Design review of a minibinder against an Acinetobacter peptidase C-terminal domain protein

An arginine stands at the start of a short helix on the target, with two more arginines about a turn further on. Elsewhere the site offers a tyrosine, a valine and some acidic side chains. The target is the peptidase C-terminal archaeal/bacterial domain-containing protein from Acinetobacter, possibly just one domain of it, and the binder has 64 residues. All structures and binding effects described here are predicted by computation, and none has been measured.

Target sequence: MRHKKVKYLISAVLITGAVLTSTYSFAQIIEKPVTFKKGSYGTVLKGSFKGYDTVHYTVYAKAGQQLALDLIGKNNLAEVNIFAPGDRPGISEAISRSSVDGGSLEITLNETGTYTIQVYQMRNTARRGQVANYNIDLKIFN

Starting binder: MMTEEEVYDLMDAEEAAYLLARRNGETTLSFGEWLRAKGVYDRLTPEERELFDKARKELPPGED

Backbone model:
Amino acid sequence: MRHKKVKYLISAVLITGAVLTSTYSFAQIIEKPVTFKKGSYGTVLKGSFKGYDTVHYTVYAKAGQQLALDLIGKNNLAEVNIFAPGDRPGISEAISRSSVDGGSLEITLNETGTYTIQVYQMRNTARRGQVANYNIDLKIFN
Amino acid sequence: MMTEEEVYDLMDAEEAAYLLARRNGETTLSFGEWLRAKGVYDRLTPEERELFDKARKELPPGED
């Protein structure tokens, strides 16, 4: 339960020193649960991250609800992917992507459960270690 | 010859185009197959291909 960060590299790096290994630190996954205040269906998600780090917001929703998301990037580096319950960022296909659909997303949610909203930046700025700053207006409603 | 930044920008642009084509039902190819069918690799020098493949193998934040 204390593990909020997932390392992409397994400690099976027993082969070191004699092999050209990645000298970069692990990409960090910062997980943040989202809850709405009583009587509210919207919230603002704010933050920043560096390089290949990502922020994963988890939010419960019911099948048939609408998800509206507006990505308001302070320096326009941040992008979002939305994953259905049970799907994993980096392995599963996202149900919506700001890189394809734009920074103003509206989708109908087809499953009940915990959705993941992954915040990341594109490879070119990520590889240079840039800091992405973002504001996300999130609404989940009927 | 493209710079490393330009090659990475090309990778990001081609991936966005591929994902849109997949969503629109315009292709059933894998990304690699789609790139080859589109002739992307044919337009690159050997050095640019190495950079392009490096960018392709990096797990994009939020992709796959």

Each mutant carries one or more swaps in the binder and is compared with the running best from which it is made. At first that is the starting design, which cannot be placed on the target with confidence.

The first mutant, E5D, is predicted to bind more strongly than the starting design and becomes the running best. In helix 1, D5 forms salt bridges with target R127 and R128 and a backbone hydrogen bond to target N124. The charge is unchanged, so the shorter side chain may simply present it better to the arginines.

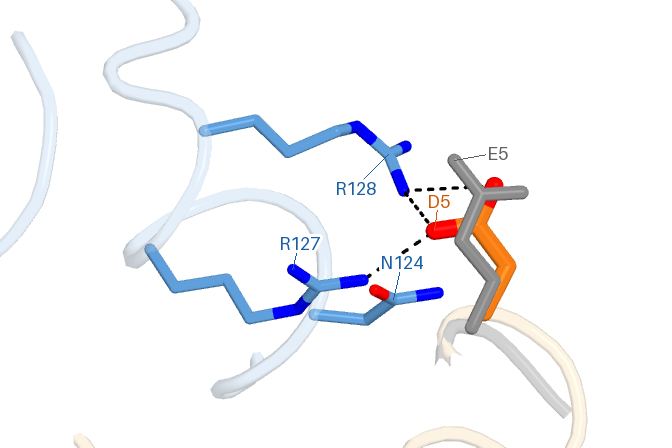
E5D beside target N124, R127 and R128, with the old side chain in gray, the new one in orange and target residues in blue. The close-ups each come from a single predicted structure, whose polar contacts are dashed; the discussion ignores those that don't recur across predictions.

What A55Q, G62D and D64T together do to predicted binding is reduce it. Beforehand, the backbones of A55 in helix 3 and G62 in the tail hydrogen-bond to target R123 and Q118 respectively, while D64 grazes target I29, P89 and G90. The mutant has no reliable placement, and the loss cannot be assigned to any one swap.

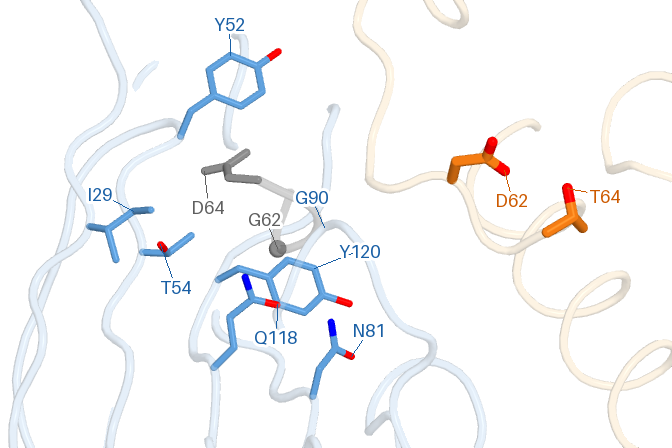
G62D and D64T laid onto the earlier design's pose, near target I29, G90 and Q118.

In simulations of the complex, the A16K mutant is predicted to bind more favorably than the running best, and the swap is kept. A16 in helix 1 only brushes target S99 and V100, whereas lysine lies against S99 and M122. Its longer hydrocarbon stem probably covers surface that alanine cannot reach, although binder L20 loses its packing against target V100.

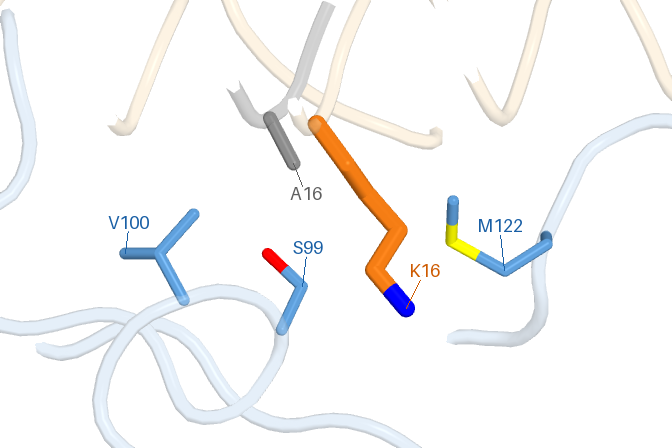
A16K with target S99, V100 and M122.

With R56Y, L59M and E63F, predicted binding improves, and all three carry forward. Position 56 in helix 3 stays in light contact with target R123, which M59 in the tail now also reaches. E63 only skims target G90 and R97, but F63 rests against E93 and R97, and binder L19 settles onto target V100. Replacing an acid with a broad ring near target E93 plausibly helps, though no swap is tested alone.

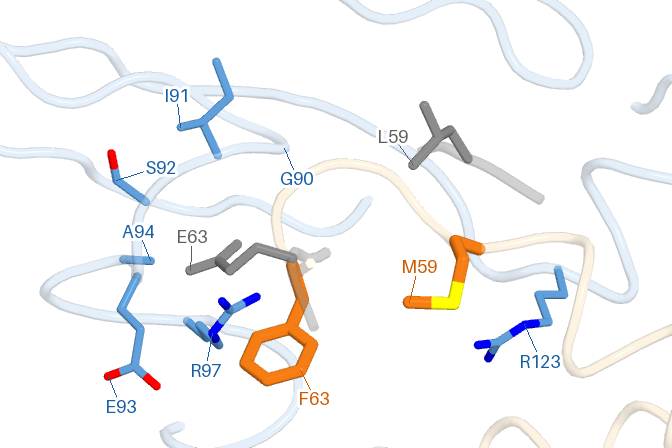
E63F and L59M with target residues including E93, R97 and R123.

Upon E58Q, the complex is predicted to form about as readily, so E58 stays. Either residue at this helix 3 position hydrogen-bonds to target Y52 and, through its backbone, to target R123, and glutamine also leans on Y52. A neutral hydrogen-bonding partner appears to serve as well as an acid.

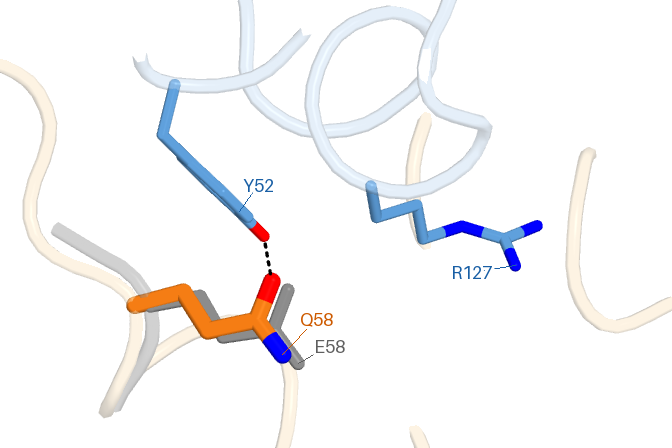
E58Q with target Y52 and R127.

The next mutant, Y8R, is predicted to bind far more weakly than the running best. Y8 in helix 1 lies against target R123, N124 and R127, and with arginine there the binder has no dependable position. The likely cause is that a ring suited to lying among arginines gives way to a charge that repels them.

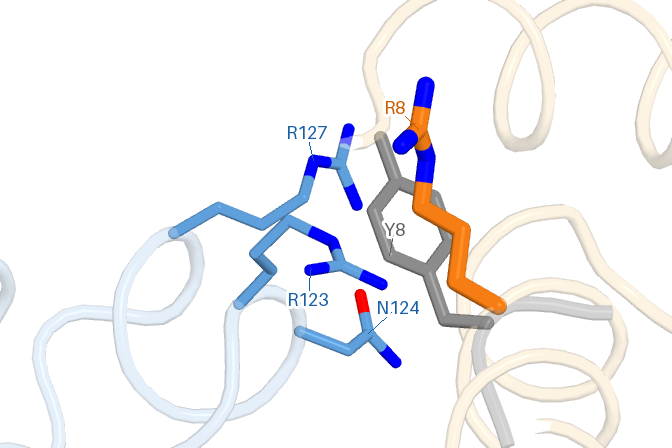
Y8R with target R123, N124 and R127.

The combined effect of D5F, A55N and E58Q is to reduce computed binding sharply. No trustworthy arrangement emerges, so the fate of the hydrogen bonds from A55 and E58 is unknown. Phenylalanine cannot replace the salt bridges from D5 to target R127 and R128, and since E58Q alone is neutral, suspicion falls on D5F, A55N or both.

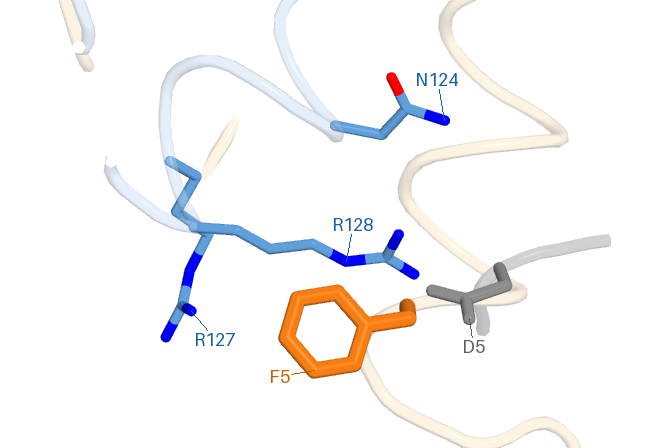
D5F with target N124, R127 and R128.

In complex with the target, G62D on its own is predicted to bind more favorably and joins the running best. Glycine offers just a backbone hydrogen bond to target R97. Aspartate forms a salt bridge with that arginine, sits against target F83 and bonds backbone to backbone with target I91. Along the tail, M59 gains contacts with target Y52 and R123, while P60 loses its packing with R123 and P61 its hold on N81 and Y120. The new charge pair probably drives the gain. The earlier loss with this swap may therefore stem from A55Q or D64T, though the rest of the binder has also changed since.

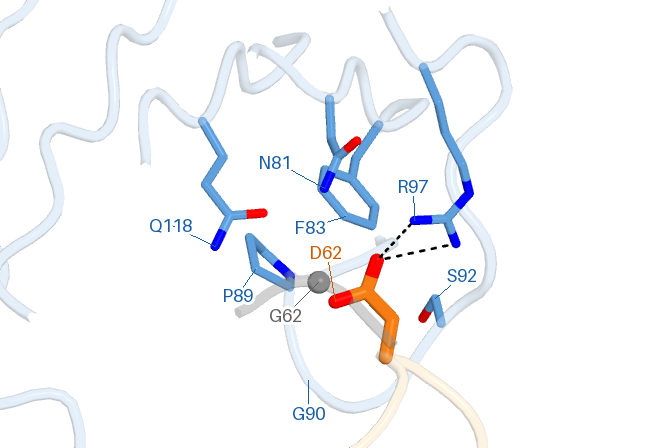
G62D with target residues including F83, S92 and R97.

With L20W, P61D and D62E, predicted binding weakens. The binder shifts, and E62 makes a backbone hydrogen bond to target G90 in place of the aspartate's contacts, including the R97 salt bridge. D61 only grazes target N81, Q118 and Y120, and M59 gives up its recent gains. W20 meets target V100 just as L20 does in the running best, so the tail swaps are the likelier cause.

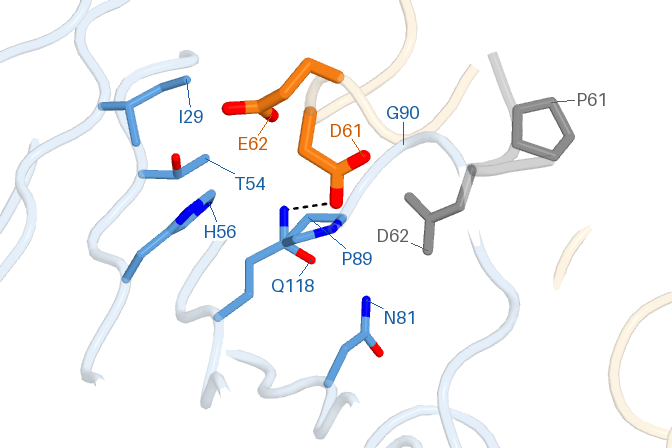
D62E and P61D, with the old binder laid onto the new pose, near target N81, G90 and Q118.

Upon A55D, the modelled complex forms far less readily. Aspartate packs and forms a salt bridge with target R123, which looks attractive, but the alanine's backbone hydrogen bond to that residue disappears. So do the hydrogen bond from E58 to target Y52 and the packing of K16 against target M122. An added charge pair apparently cannot repay the disturbance around it.

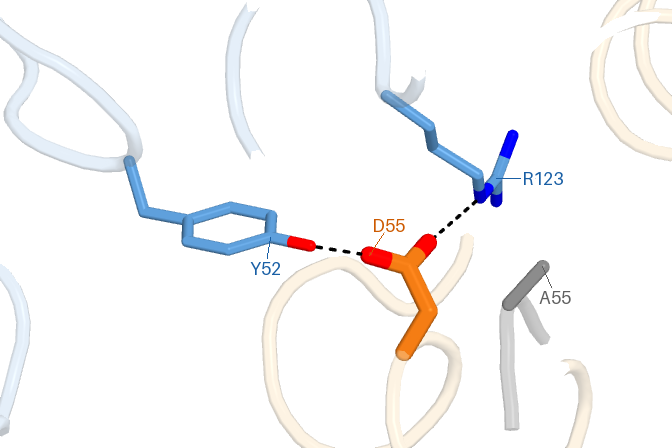
A55D with target Y52 and R123.

The R23Y mutant is expected to bind far more weakly than the running best. R23 in helix 1 forms a salt bridge with target D101, which tyrosine cannot do, and the mutant's placement becomes uncertain. That pair seems to anchor this end of the helix.

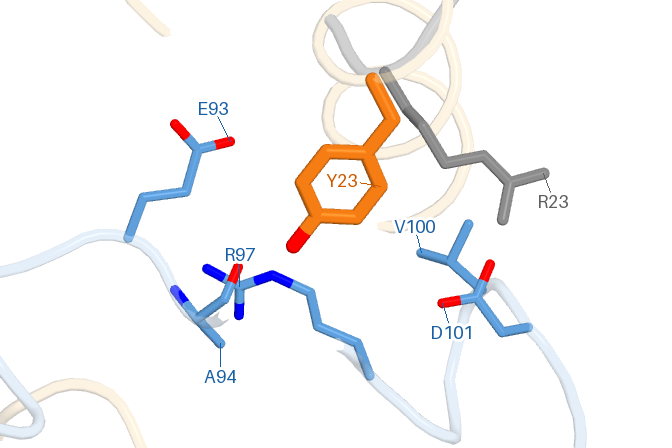
R23Y laid onto the earlier design's pose, near target R97, V100 and D101.

What G32Y does to predicted binding is essentially nothing, and it is not kept. Neither residue at this helix 2 position makes lasting contact with the target. A new backbone hydrogen bond between binder D62 and target S92 brings no evident benefit.

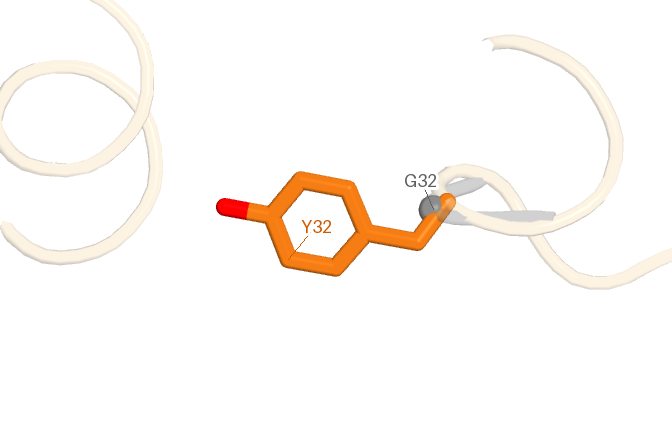
G32Y, with no target residue close enough to be drawn.

In simulations, the mutant combining R22K, Y56M and E58K is predicted to bind far less favorably. K22 in helix 1 preserves the salt bridge to target E93, but M56 loses the tyrosine's light touch on target R123, and K58 lies against target Y52 without hydrogen-bonding to it. Binder D12 also loses contacts with R123, and M59 with Y52. A positive charge at 58, near the target's arginines, is a plausible cause, but the swaps are not separated.

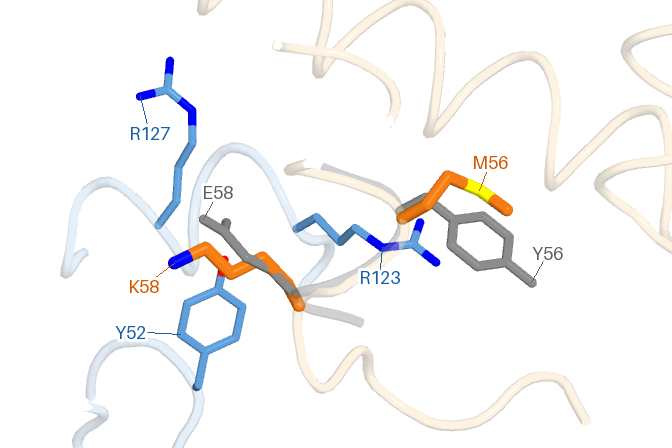
E58K and Y56M with target Y52, R123 and R127.

With K54Q, computed binding holds steady, and K54 stays. Neither side chain at this helix 3 position engages the target consistently, which probably explains the indifference.

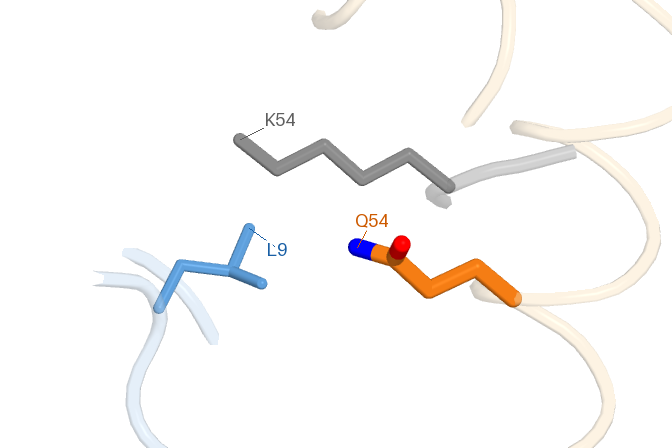
K54Q with target L9.

Upon M11G and R36E, the complex is predicted to form more readily, and both swaps are adopted. M11 in helix 1 rests against target R123, whereas glycine makes no stable contact, and position 36 in helix 2 has none before or after. Y56 now presses against R123 and K16 against target V100. D5 trades its hydrogen bond to target N124 for packing, and D12 loses some contact with R123 and N124. Removing methionine may let R123 settle against Y56, and a more negative binder may suit this basic patch, but the contacts do not decide the matter.

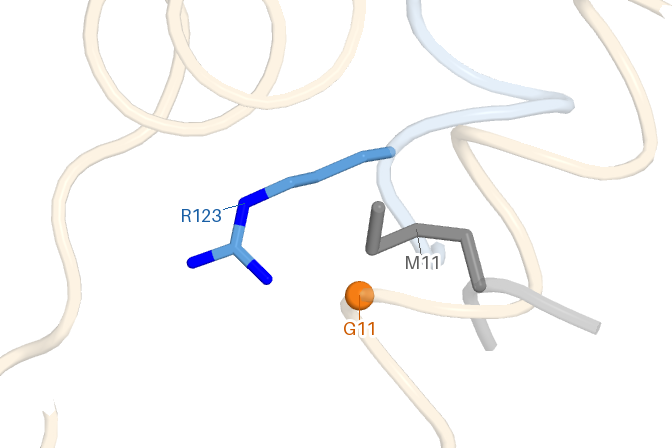
M11G with target R123.

The R22N mutant is predicted to bind far more weakly than the running best. Short, neutral asparagine loses the salt bridge to target E93, and the binder shifts. Among other rearrangements, D12 loses its salt bridge to target R123 and K16 moves from target V100 to M122. A long, positive side chain at 22 appears to keep helix 1 in register.

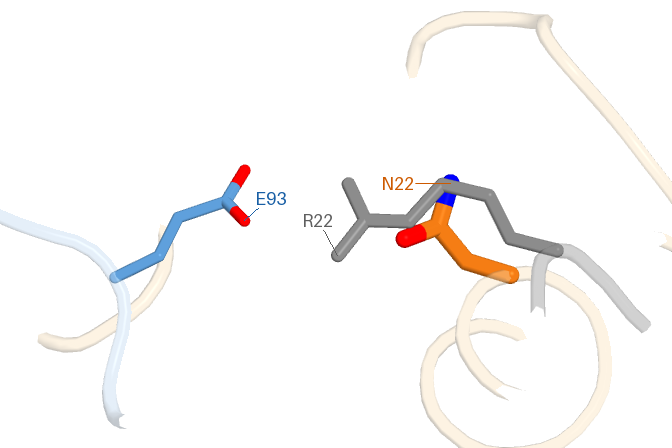
R22N with target E93.

What Y8L and Y56D do to modelled binding is reduce it greatly. L8 meets target N124, R127 and R128 but no longer R123, while D56 replaces the ring's packing against R123 with a salt bridge. The binder moves, and D5 loses its salt bridge to R127. Either swap could be responsible, but as with A55D, a new acid beside R123 does not make up for what is lost.

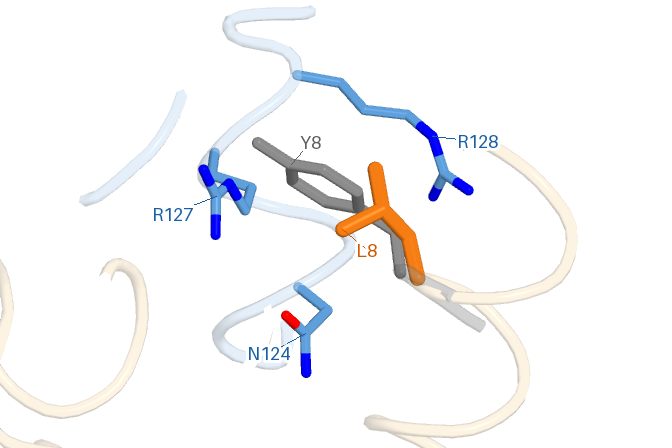
Y8L, with the old binder laid onto the new pose, near target N124, R127 and R128.

The best design overall carries E5D, M11G, A16K, R36E, R56Y, L59M, G62D and E63F. It is predicted to bind far better than the start, through a confidently modelled interface.

Final binder: MMTEDEVYDLGDAEEKAYLLARRNGETTLSFGEWLEAKGVYDRLTPEERELFDKAYKEMPPDFD

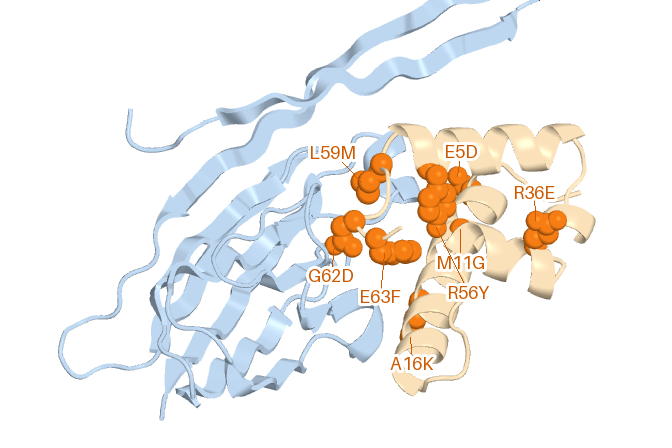
The whole final complex, with the target in pale blue, the binder in pale orange and side chains that differ from the start as orange spheres.

The predictions favor a helix 1 whose chemistry changes along its length to match the target. Its first part is acidic: E4 pairs with target R127, D5 with R127 and R128, and D12 and E15 with R123, while D9 hydrogen-bonds to N124. Of these only position 5 is probed, and there aspartate is preferred to glutamate. The aromatic Y8 lies among the target's arginines. Further along, K16, L19 and L20 supply hydrocarbon surface around target V100, and then the positive R22 and R23 meet target E93 and D101.

In helix 3 and the tail, the predictions favor a small A55 with its backbone bonded to target R123, glutamate or glutamine at 58 for target Y52, and aspartate at 62 for target R97. The bulky Y56, M59 and F63 are favored as a group, while positions 32 and 54 tolerate the swaps tried. The predictions argue against a positive charge at 8 and possibly at 58, against removing the charge at 22 or 23, and against trading existing packing or backbone hydrogen bonds for another salt bridge to target R123.